The target is a YdhG-like domain-containing protein from Bacteroidota. Its binding site is a sheet surface rich in aromatic side chains, bordered by loops bearing several lysines.

Target sequence: MPSKKPANIDEYIADFPAETQALLEQMRATIKNAVPDAHETISYGMPAFKLNSVSIWFAAYKKHIGLYPMYGMDKFKDEMEQYRGKGTKDTLQFTYDKPLPLELIAKIVKYKMEKGQS

The starting design, a 72-residue minibinder: DEEEDDEEFDDEALSLLLAIDEYVAEKGVKNISKKTLKKFLKIKKKLAKSGSPMVKEIAEEMLERLIKLISQ

Folding the sequences together gives this model.
Amino acid sequence: MPSKKPANIDEYIADFPAETQALLEQMRATIKNAVPDAHETISYGMPAFKLNSVSIWFAAYKKHIGLYPMYGMDKFKDEMEQYRGKGTKDTLQFTYDKPLPLELIAKIVKYKMEKGQS
Amino acid sequence: DEEEDDEEFDDEALSLLLAIDEYVAEKGVKNISKKTLKKFLKIKKKLAKSGSPMVKEIAEEMLERLIKLISQ
């Protein structure tokens, strides 16, 4: 882990193992393509995409990548269930033993950013 | 496994902190009851003392921001 806060997502990603870097770049690219108007930044020391008052964060841990916050996503309840953390219903966890569900992530992120604008 | 438990604690803490932060931004601090704001402050303060160094740092930053918003 770096000893200081990253200034941008490139710096955040650079401090992880190569396999994790690839997954983080996939997450980053998927969000960017799904919501091209969102601003890419570092917020609270983590990668974030922001549009209006809506924010989405992702972060890498030892065993998974987390996507936050994911409340109010009833439309995707069945598709999201396999990725929910046990302690909360507003987090998605993507373990490294499976490929990222990029099409699902794109739909979820797009829906959240569009719904948050109303 | 202890590693799995630590990561679940961090995810639970992060999701709670970020959800509170987004709720406050969406509603506006003036539209949130004093009782609810005190509850948010207690949660952020508790998490600032527990959890991983990352969770602690985030909780401290969010706590400072919330206090400023309430003071305005």

The binder's first helix lay across target Trp57 and Tyr68, its third helix covered target Tyr44, and its acidic N-terminal loop ran past target Lys62. All structures and effects reported here were computed, and none was measured.

## Variant 1: positions 3, 57 and 61

The p.Glu3Asp, p.Glu57Gln and p.Glu61Lys variant's predicted grip on the target was about as tight as before. Binder Glu3 had formed a salt bridge with target Lys62, and binder Glu57 and Glu61 with target Lys5. All were lost, and the new Lys61 sat near the like charge of Lys5, suggesting that these bridges contributed little here. The starting design was retained.

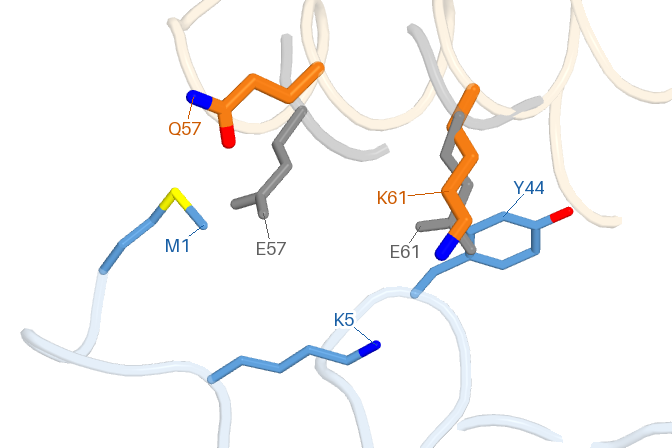
The p.Glu61Lys and p.Glu57Gln mutations with target Met1, Lys5 and Tyr44, showing old side chains in gray, new ones in orange and target residues in blue. These views use one predicted model apiece and draw its polar contacts as dashes; the text counts only contacts that most of the models share.

## Variant 2: positions 62 and 65

The binder carrying p.Met62Ala and p.Arg65Lys outperformed the starting design in predicted binding. Binder Ala62 still rested against target Tyr44, which position 65 only grazed before and after. Binder Leu18 gained contact with target Pro69, while binder Ser15 lost its hydrogen bond to target Thr91. A smaller residue at 62 may have let the helices settle better, though neither mutation was tested alone. Both were kept.

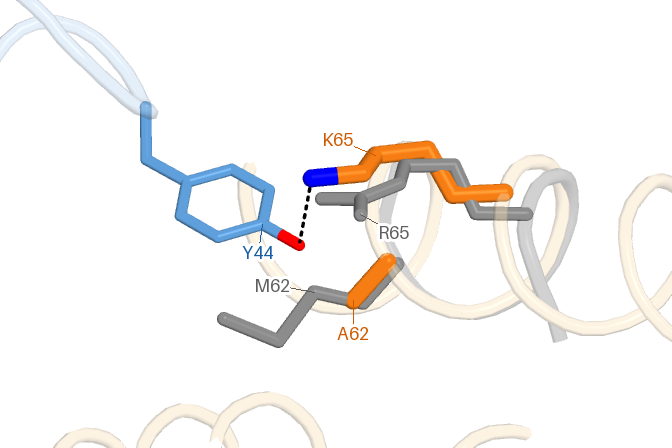
The p.Met62Ala and p.Arg65Lys mutations with target Tyr44.

## Variant 3: positions 4, 21 and 22

Together, p.Glu4Lys, p.Asp21Leu and p.Glu22Ala were expected to weaken binding. Binder Glu22 had hydrogen-bonded to target Tyr71 and the Ser55 backbone and paired with target Lys112, none of which alanine's methyl group could do. Binder Leu21 touched target Tyr44 without aspartate's hydrogen bond, and position 4 lost contact with target Lys63. The missing polar interactions were a plausible cause, and the variant was dropped.

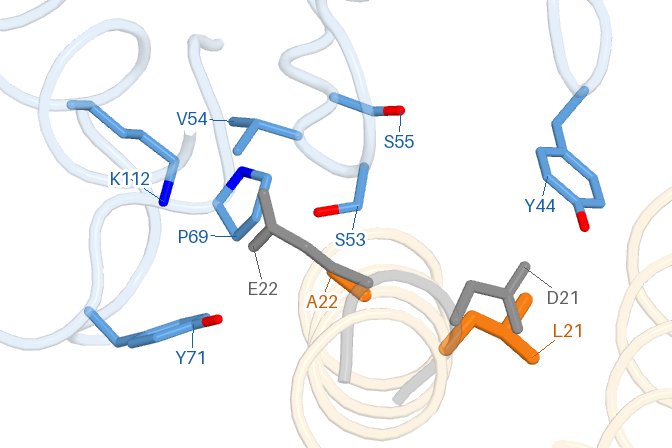
The p.Glu22Ala and p.Asp21Leu mutations with target Tyr44, Ser55, Tyr71 and Lys112.

## Variant 4: positions 7, 9 and 58

With p.Glu7His, p.Phe9Val and p.Ile58Thr engineered in, the binder was predicted to be a tighter partner. Binder Val9 met target Tyr61, whereas phenylalanine had found no lasting contact. Binder Thr58 stayed against target Tyr44, and binder Met54 reached target Met46. Binder His7 gave up glutamate's hydrogen bonds to target His64 and the backbone of Lys62 and Lys63, so the new nonpolar contacts may have outweighed that loss. All three mutations were carried forward.

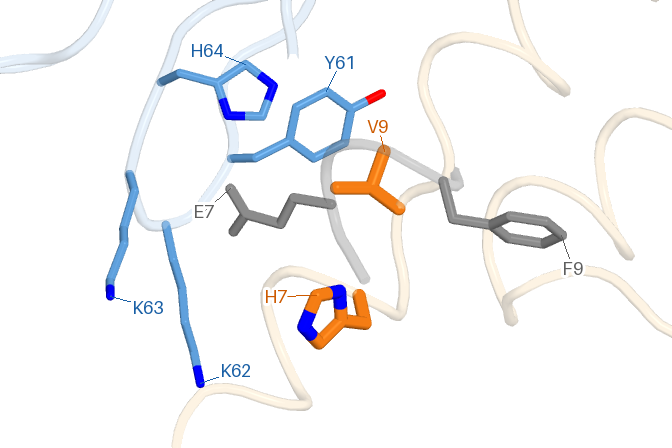
The p.Glu7His and p.Phe9Val mutations with target Tyr61, Lys62, Lys63 and His64.

## Variant 5: positions 11 and 57

Carrying p.Asp11Thr and p.Glu57Tyr, the binder was predicted to bind far more weakly than the best design so far. In the first helix, binder Asp11 had hydrogen-bonded to target His64, Tyr68 and Gln93; threonine kept only the bond to Gln93. Binder Tyr57 exchanged a salt bridge with target Lys5 for contacts along target Ser3 to Lys5. The likelier problem was that a hydroxyl could not sustain the carboxylate's network. Neither mutation was kept.

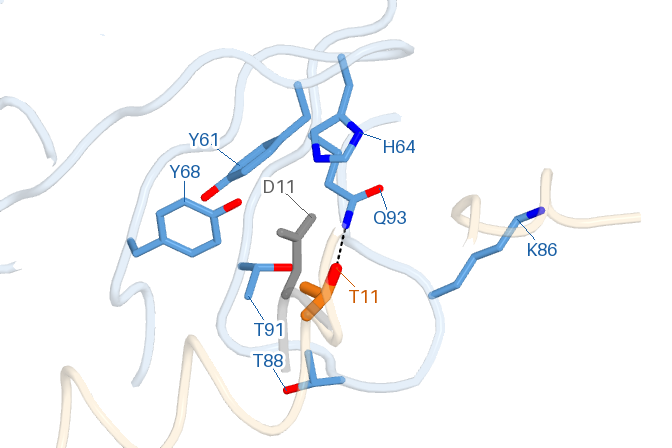
The p.Asp11Thr mutation with target His64, Tyr68, Thr91 and Gln93.

## Variant 6: positions 12 and 61

It seemed from the prediction that p.Glu12Tyr and p.Glu61Trp left affinity much lower. Binder Tyr12 removed a like-charge approach to target Asp90 but lost a hydrogen bond to the target Lys89 backbone. Binder Trp61 lay against target Lys5, Tyr44 and Gly45 without the former salt bridge. Binder Leu14 also came away from target Met46 and Tyr68, so the bulky rings may have disturbed the fit. The pair was discarded.

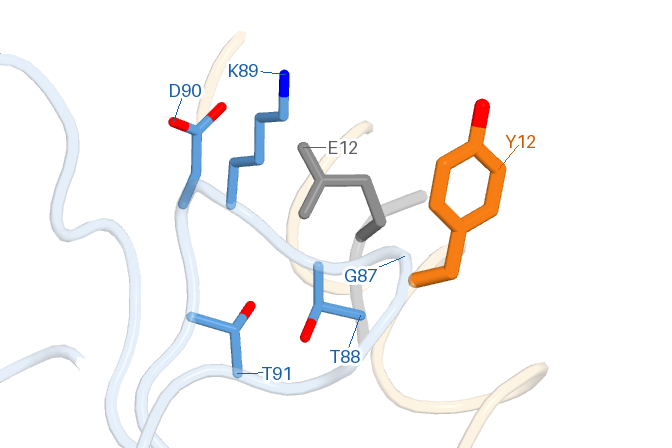
The p.Glu12Tyr mutation with target Thr88, Lys89 and Asp90.

## Variant 7: positions 26 and 54

The p.Glu26Lys and p.Met54Pro variant's modelled grip was tighter than before. Binder Lys26 settled against target Ser53, which glutamate had only brushed. Binder position 54 switched from target Met46 to Tyr61, which binder Leu14 now also reached. Proline often suits both aromatic faces and the beginning of a helix, although its share of the gain could not be separated. Both mutations were kept.

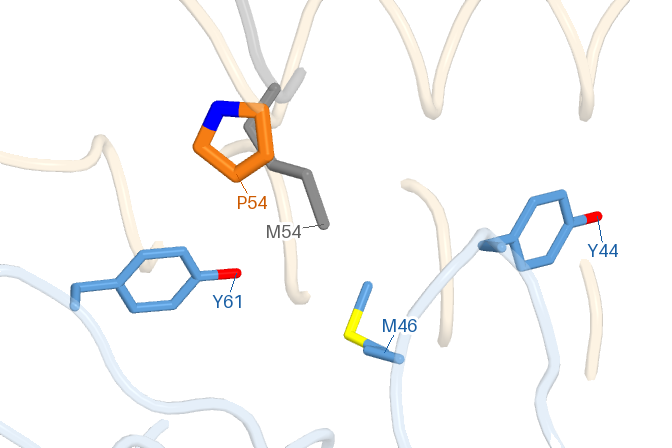
The p.Met54Pro mutation with target Tyr44, Met46 and Tyr61.

## Variant 8: positions 4 and 7

The binder carrying p.Glu4Asp and p.His7Glu fell far short of the best design so far in predicted binding. Binder position 4 had no stable target contact with either acid, and position 7 went from none to a glancing approach to target Tyr61 and Lys62. These loop contacts did not explain so large a drop. The variant was set aside.

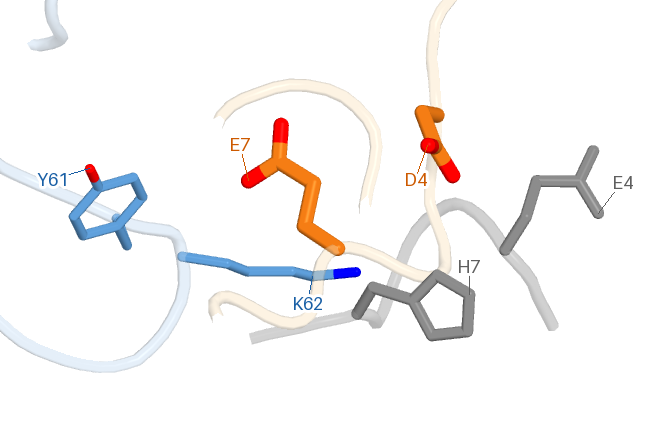
The p.Glu4Asp and p.His7Glu mutations with target Tyr61 and Lys62, the old binder overlaid on the new pose.

## Variant 9: positions 22 and 62

The combination of p.Glu22Gln and p.Ala62Val was expected to weaken binding greatly. Binder Gln22 preserved contact with target Val54 and the hydrogen bond to the Ser55 backbone but, being neutral, lost the salt bridge to target Lys112. Binder Val62 still touched target Tyr44, while binder Leu14 left target Tyr61. Either the missing charge or a branched side chain in the third helix could have been responsible. Neither mutation was retained.

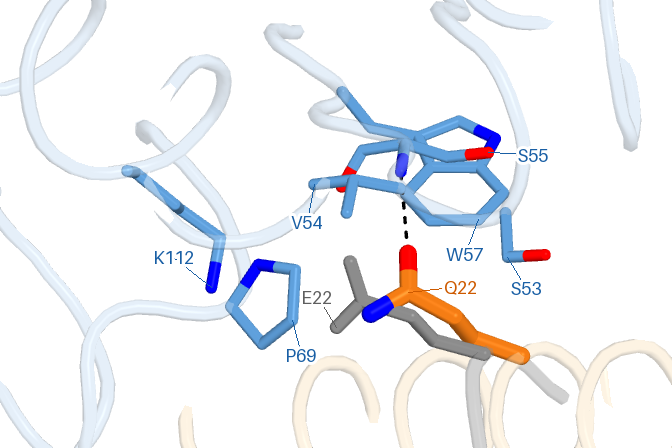
The p.Glu22Gln mutation with target Val54, Ser55 and Lys112.

## Variant 10: positions 18 and 21

Engineering in p.Leu18Ile and p.Asp21Ile gave the target a much looser predicted partner. Binder Leu18 had nestled among target Tyr44, Met46, Trp57 and Tyr68; isoleucine, which branches closer to the backbone, held only Tyr44 and Trp57. Binder Ile21 lost the hydrogen bond to target Tyr44 and scarcely reached it. The pose shifted, and binder Asp11 lost its bond to target Tyr68, suggesting that one or both original residues helped position the helix. The variant was dropped.

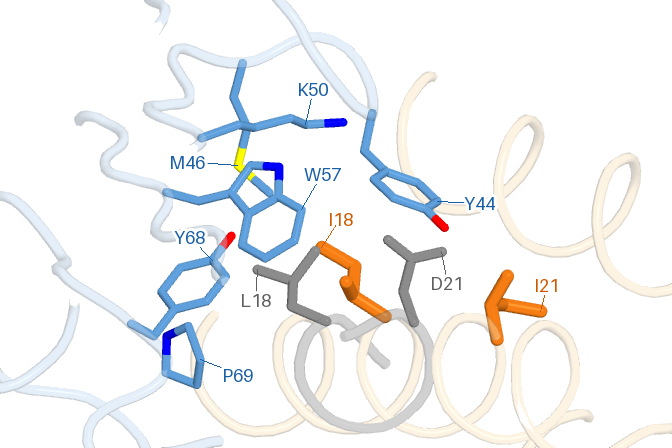
The p.Leu18Ile and p.Asp21Ile mutations with target Tyr44, Met46, Trp57 and Tyr68.

## Variant 11: positions 6, 9 and 21

Carrying p.Asp6Gln, p.Val9Arg and p.Asp21Val, the binder was computed to be far weaker than the best design so far. Binder Arg9 left target Tyr61 and merely skimmed target Lys86 to Thr88, while binder Val21 could not hydrogen-bond to target Tyr44. Position 6 stayed off the interface. The pose again shifted and binder Asp11 lost its bond to target Tyr68, perhaps because the contacts on either side had loosened. Nothing was carried forward.

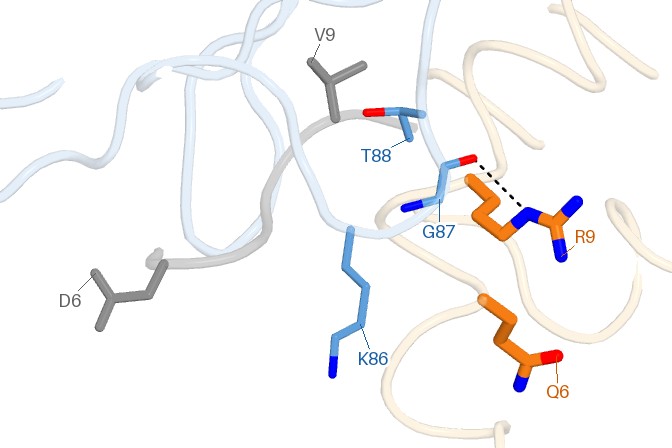
The p.Val9Arg and p.Asp6Gln mutations with target Lys86, Gly87 and Thr88, the old binder overlaid on the new pose.

## Variant 12: positions 58 and 62

It appeared that p.Thr58Glu and p.Ala62Glu left predicted affinity far lower. Both original residues had rested on target Tyr44. Binder Glu58 added a hydrogen bond to its backbone and took over binder Glu61's salt bridge with target Lys5, but binder Glu62 hardly met Tyr44, and binder Pro54 lost target Tyr61. Long, charged side chains probably fitted this aromatic patch poorly. Both were discarded.

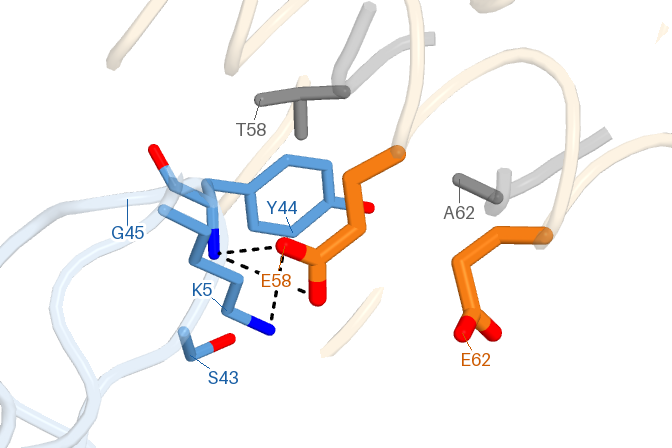
The p.Thr58Glu and p.Ala62Glu mutations with target Lys5 and Tyr44, the old binder overlaid on the new pose.

## Variant 13: positions 4, 19 and 67

The p.Glu4Asp, p.Ala19Met and p.Ile67Leu variant's computed grip was tighter than before. Binder Met19 kept alanine's contacts with target Pro69 and Tyr71 and extended to Asp90. Binder Glu8 and Glu12 gained hydrogen bonds to the target backbone at Lys62 and Lys89, respectively. Positions 4 and 67 remained off the interface, making methionine's reach a plausible but unproven explanation. All three were kept, including the Asp4 previously dropped with variant 8.

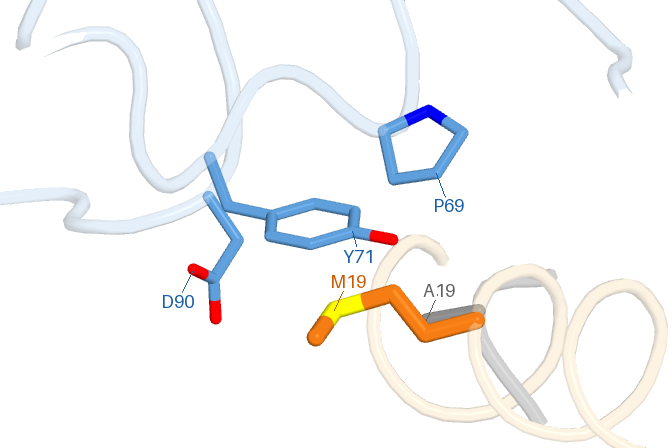
The p.Ala19Met mutation with target Pro69, Tyr71 and Asp90.

## Variant 14: positions 7, 31 and 60

The binder carrying p.His7Glu, p.Asn31Gly and p.Glu60Lys roughly matched the best design so far in predicted binding. None of the replaced residues had engaged the target steadily, and of the new ones only Glu7 grazed it, at target Lys63. Binder Glu8 lost its contact with target Tyr61 and its bond to the Lys62 backbone, apparently at little net cost. The mutations were not adopted.

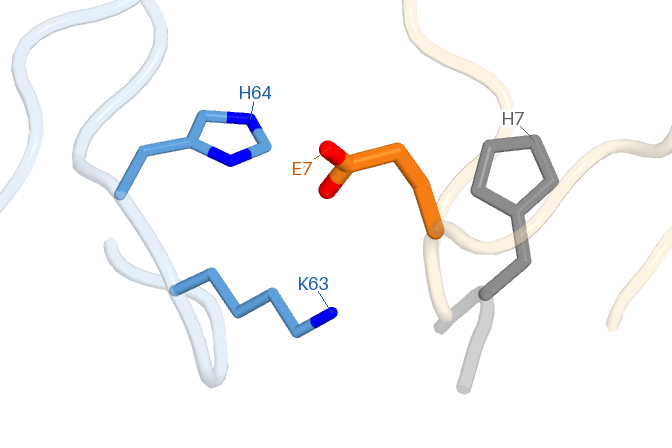
The p.His7Glu mutation with target Lys63 and His64.

## Variant 15: positions 7 and 71

Together, p.His7Glu and p.Ser71Ala were expected to leave binding about as it was. Neither binder position held a lasting target contact before or after. Binder Glu8 loosened as in variant 14, and binder Lys26 left target Ser53. Glutamate at 7 thus seemed tolerable in this background, arguing against blaming it alone for variant 8. The best design so far stood.

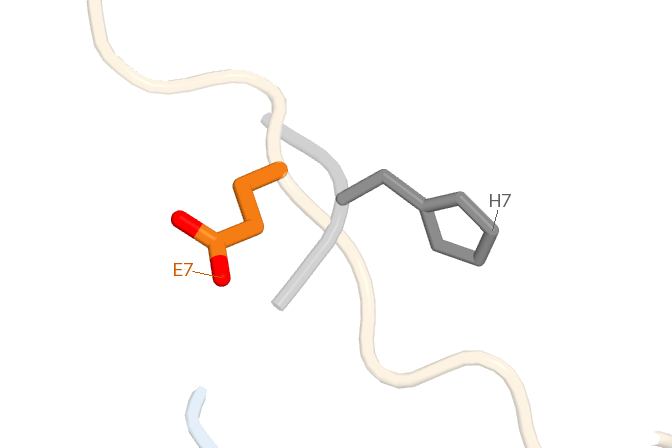
The p.His7Glu mutation, with no target residue near enough to draw.

## Variant 16: positions 2, 18 and 61

With p.Glu2Met, p.Leu18Ile and p.Glu61Arg built in, the binder was modelled as a far looser partner. Binder Ile18 lost leucine's contacts with target Tyr44 and Met46, and binder Arg61 replaced the salt bridge to target Lys5 with a like charge. Position 2 stayed uninvolved, while binder Glu22 lost its pairing with target Lys112. Since variant 1 had tolerated a positive charge at 61, isoleucine was the likelier culprit, though it was never tested alone. The variant was dropped.

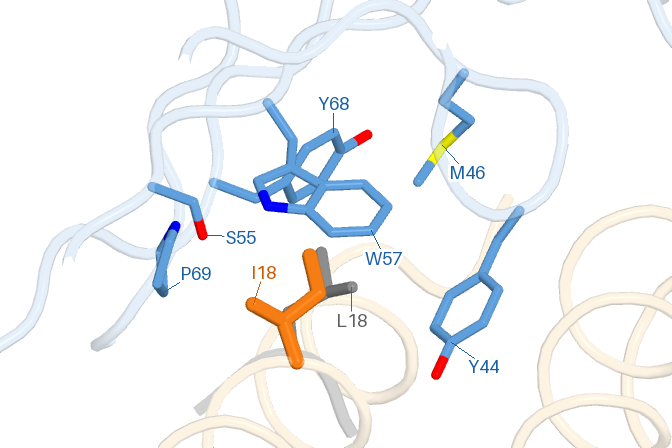
The p.Leu18Ile mutation with target Tyr44, Met46, Trp57, Tyr68 and Pro69.

## The final design and what the target favors

Variant 13 was the best overall, with predicted binding far better than that of the starting design. It carried p.Glu4Asp, p.Glu7His, p.Phe9Val, p.Ala19Met, p.Glu26Lys, p.Met54Pro, p.Ile58Thr, p.Met62Ala, p.Arg65Lys and p.Ile67Leu.

Final sequence: DEEDDDHEVDDEALSLLLMIDEYVAKKGVKNISKKTLKKFLKIKKKLAKSGSPPVKETAEEALEKLLKLISQ

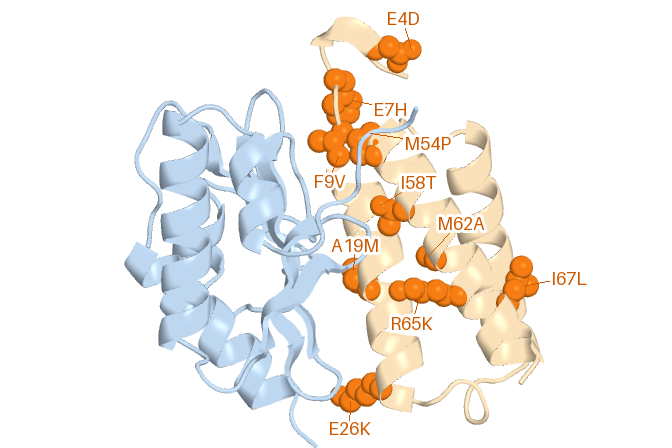
The final complex, with the target in pale blue, the binder in pale orange and side chains that differ from the start as orange spheres.

Mutations always came in groups, so preferences at single positions remain inferences. The predictions favored a first helix with a nonpolar center: binder Leu14 on target Met46 and Tyr68, binder Leu18 among these and target Tyr44 and Trp57, and binder Met19 over target Pro69 and Tyr71. Acidic residues flanked it. Binder Asp11 bonded to target His64, Tyr68 and Gln93, binder Glu12 to the target Lys89 loop, binder Asp21 to target Tyr44, and binder Glu22 to target Ser55 and Lys112.

Beside that helix, the predictions favored compact, uncharged side chains: binder Val9 and Pro54 against target Tyr61, and binder Thr58 and Ala62 against target Tyr44. Salt bridges to target Lys5 appeared dispensable, at least in the starting design. On this evidence, the binder changes to avoid are removal of the acids at 11, 12, 21 and 22, isoleucine at 18, arginine at 9, bulky aromatics at 12 and 61, and glutamates at 58 and 62.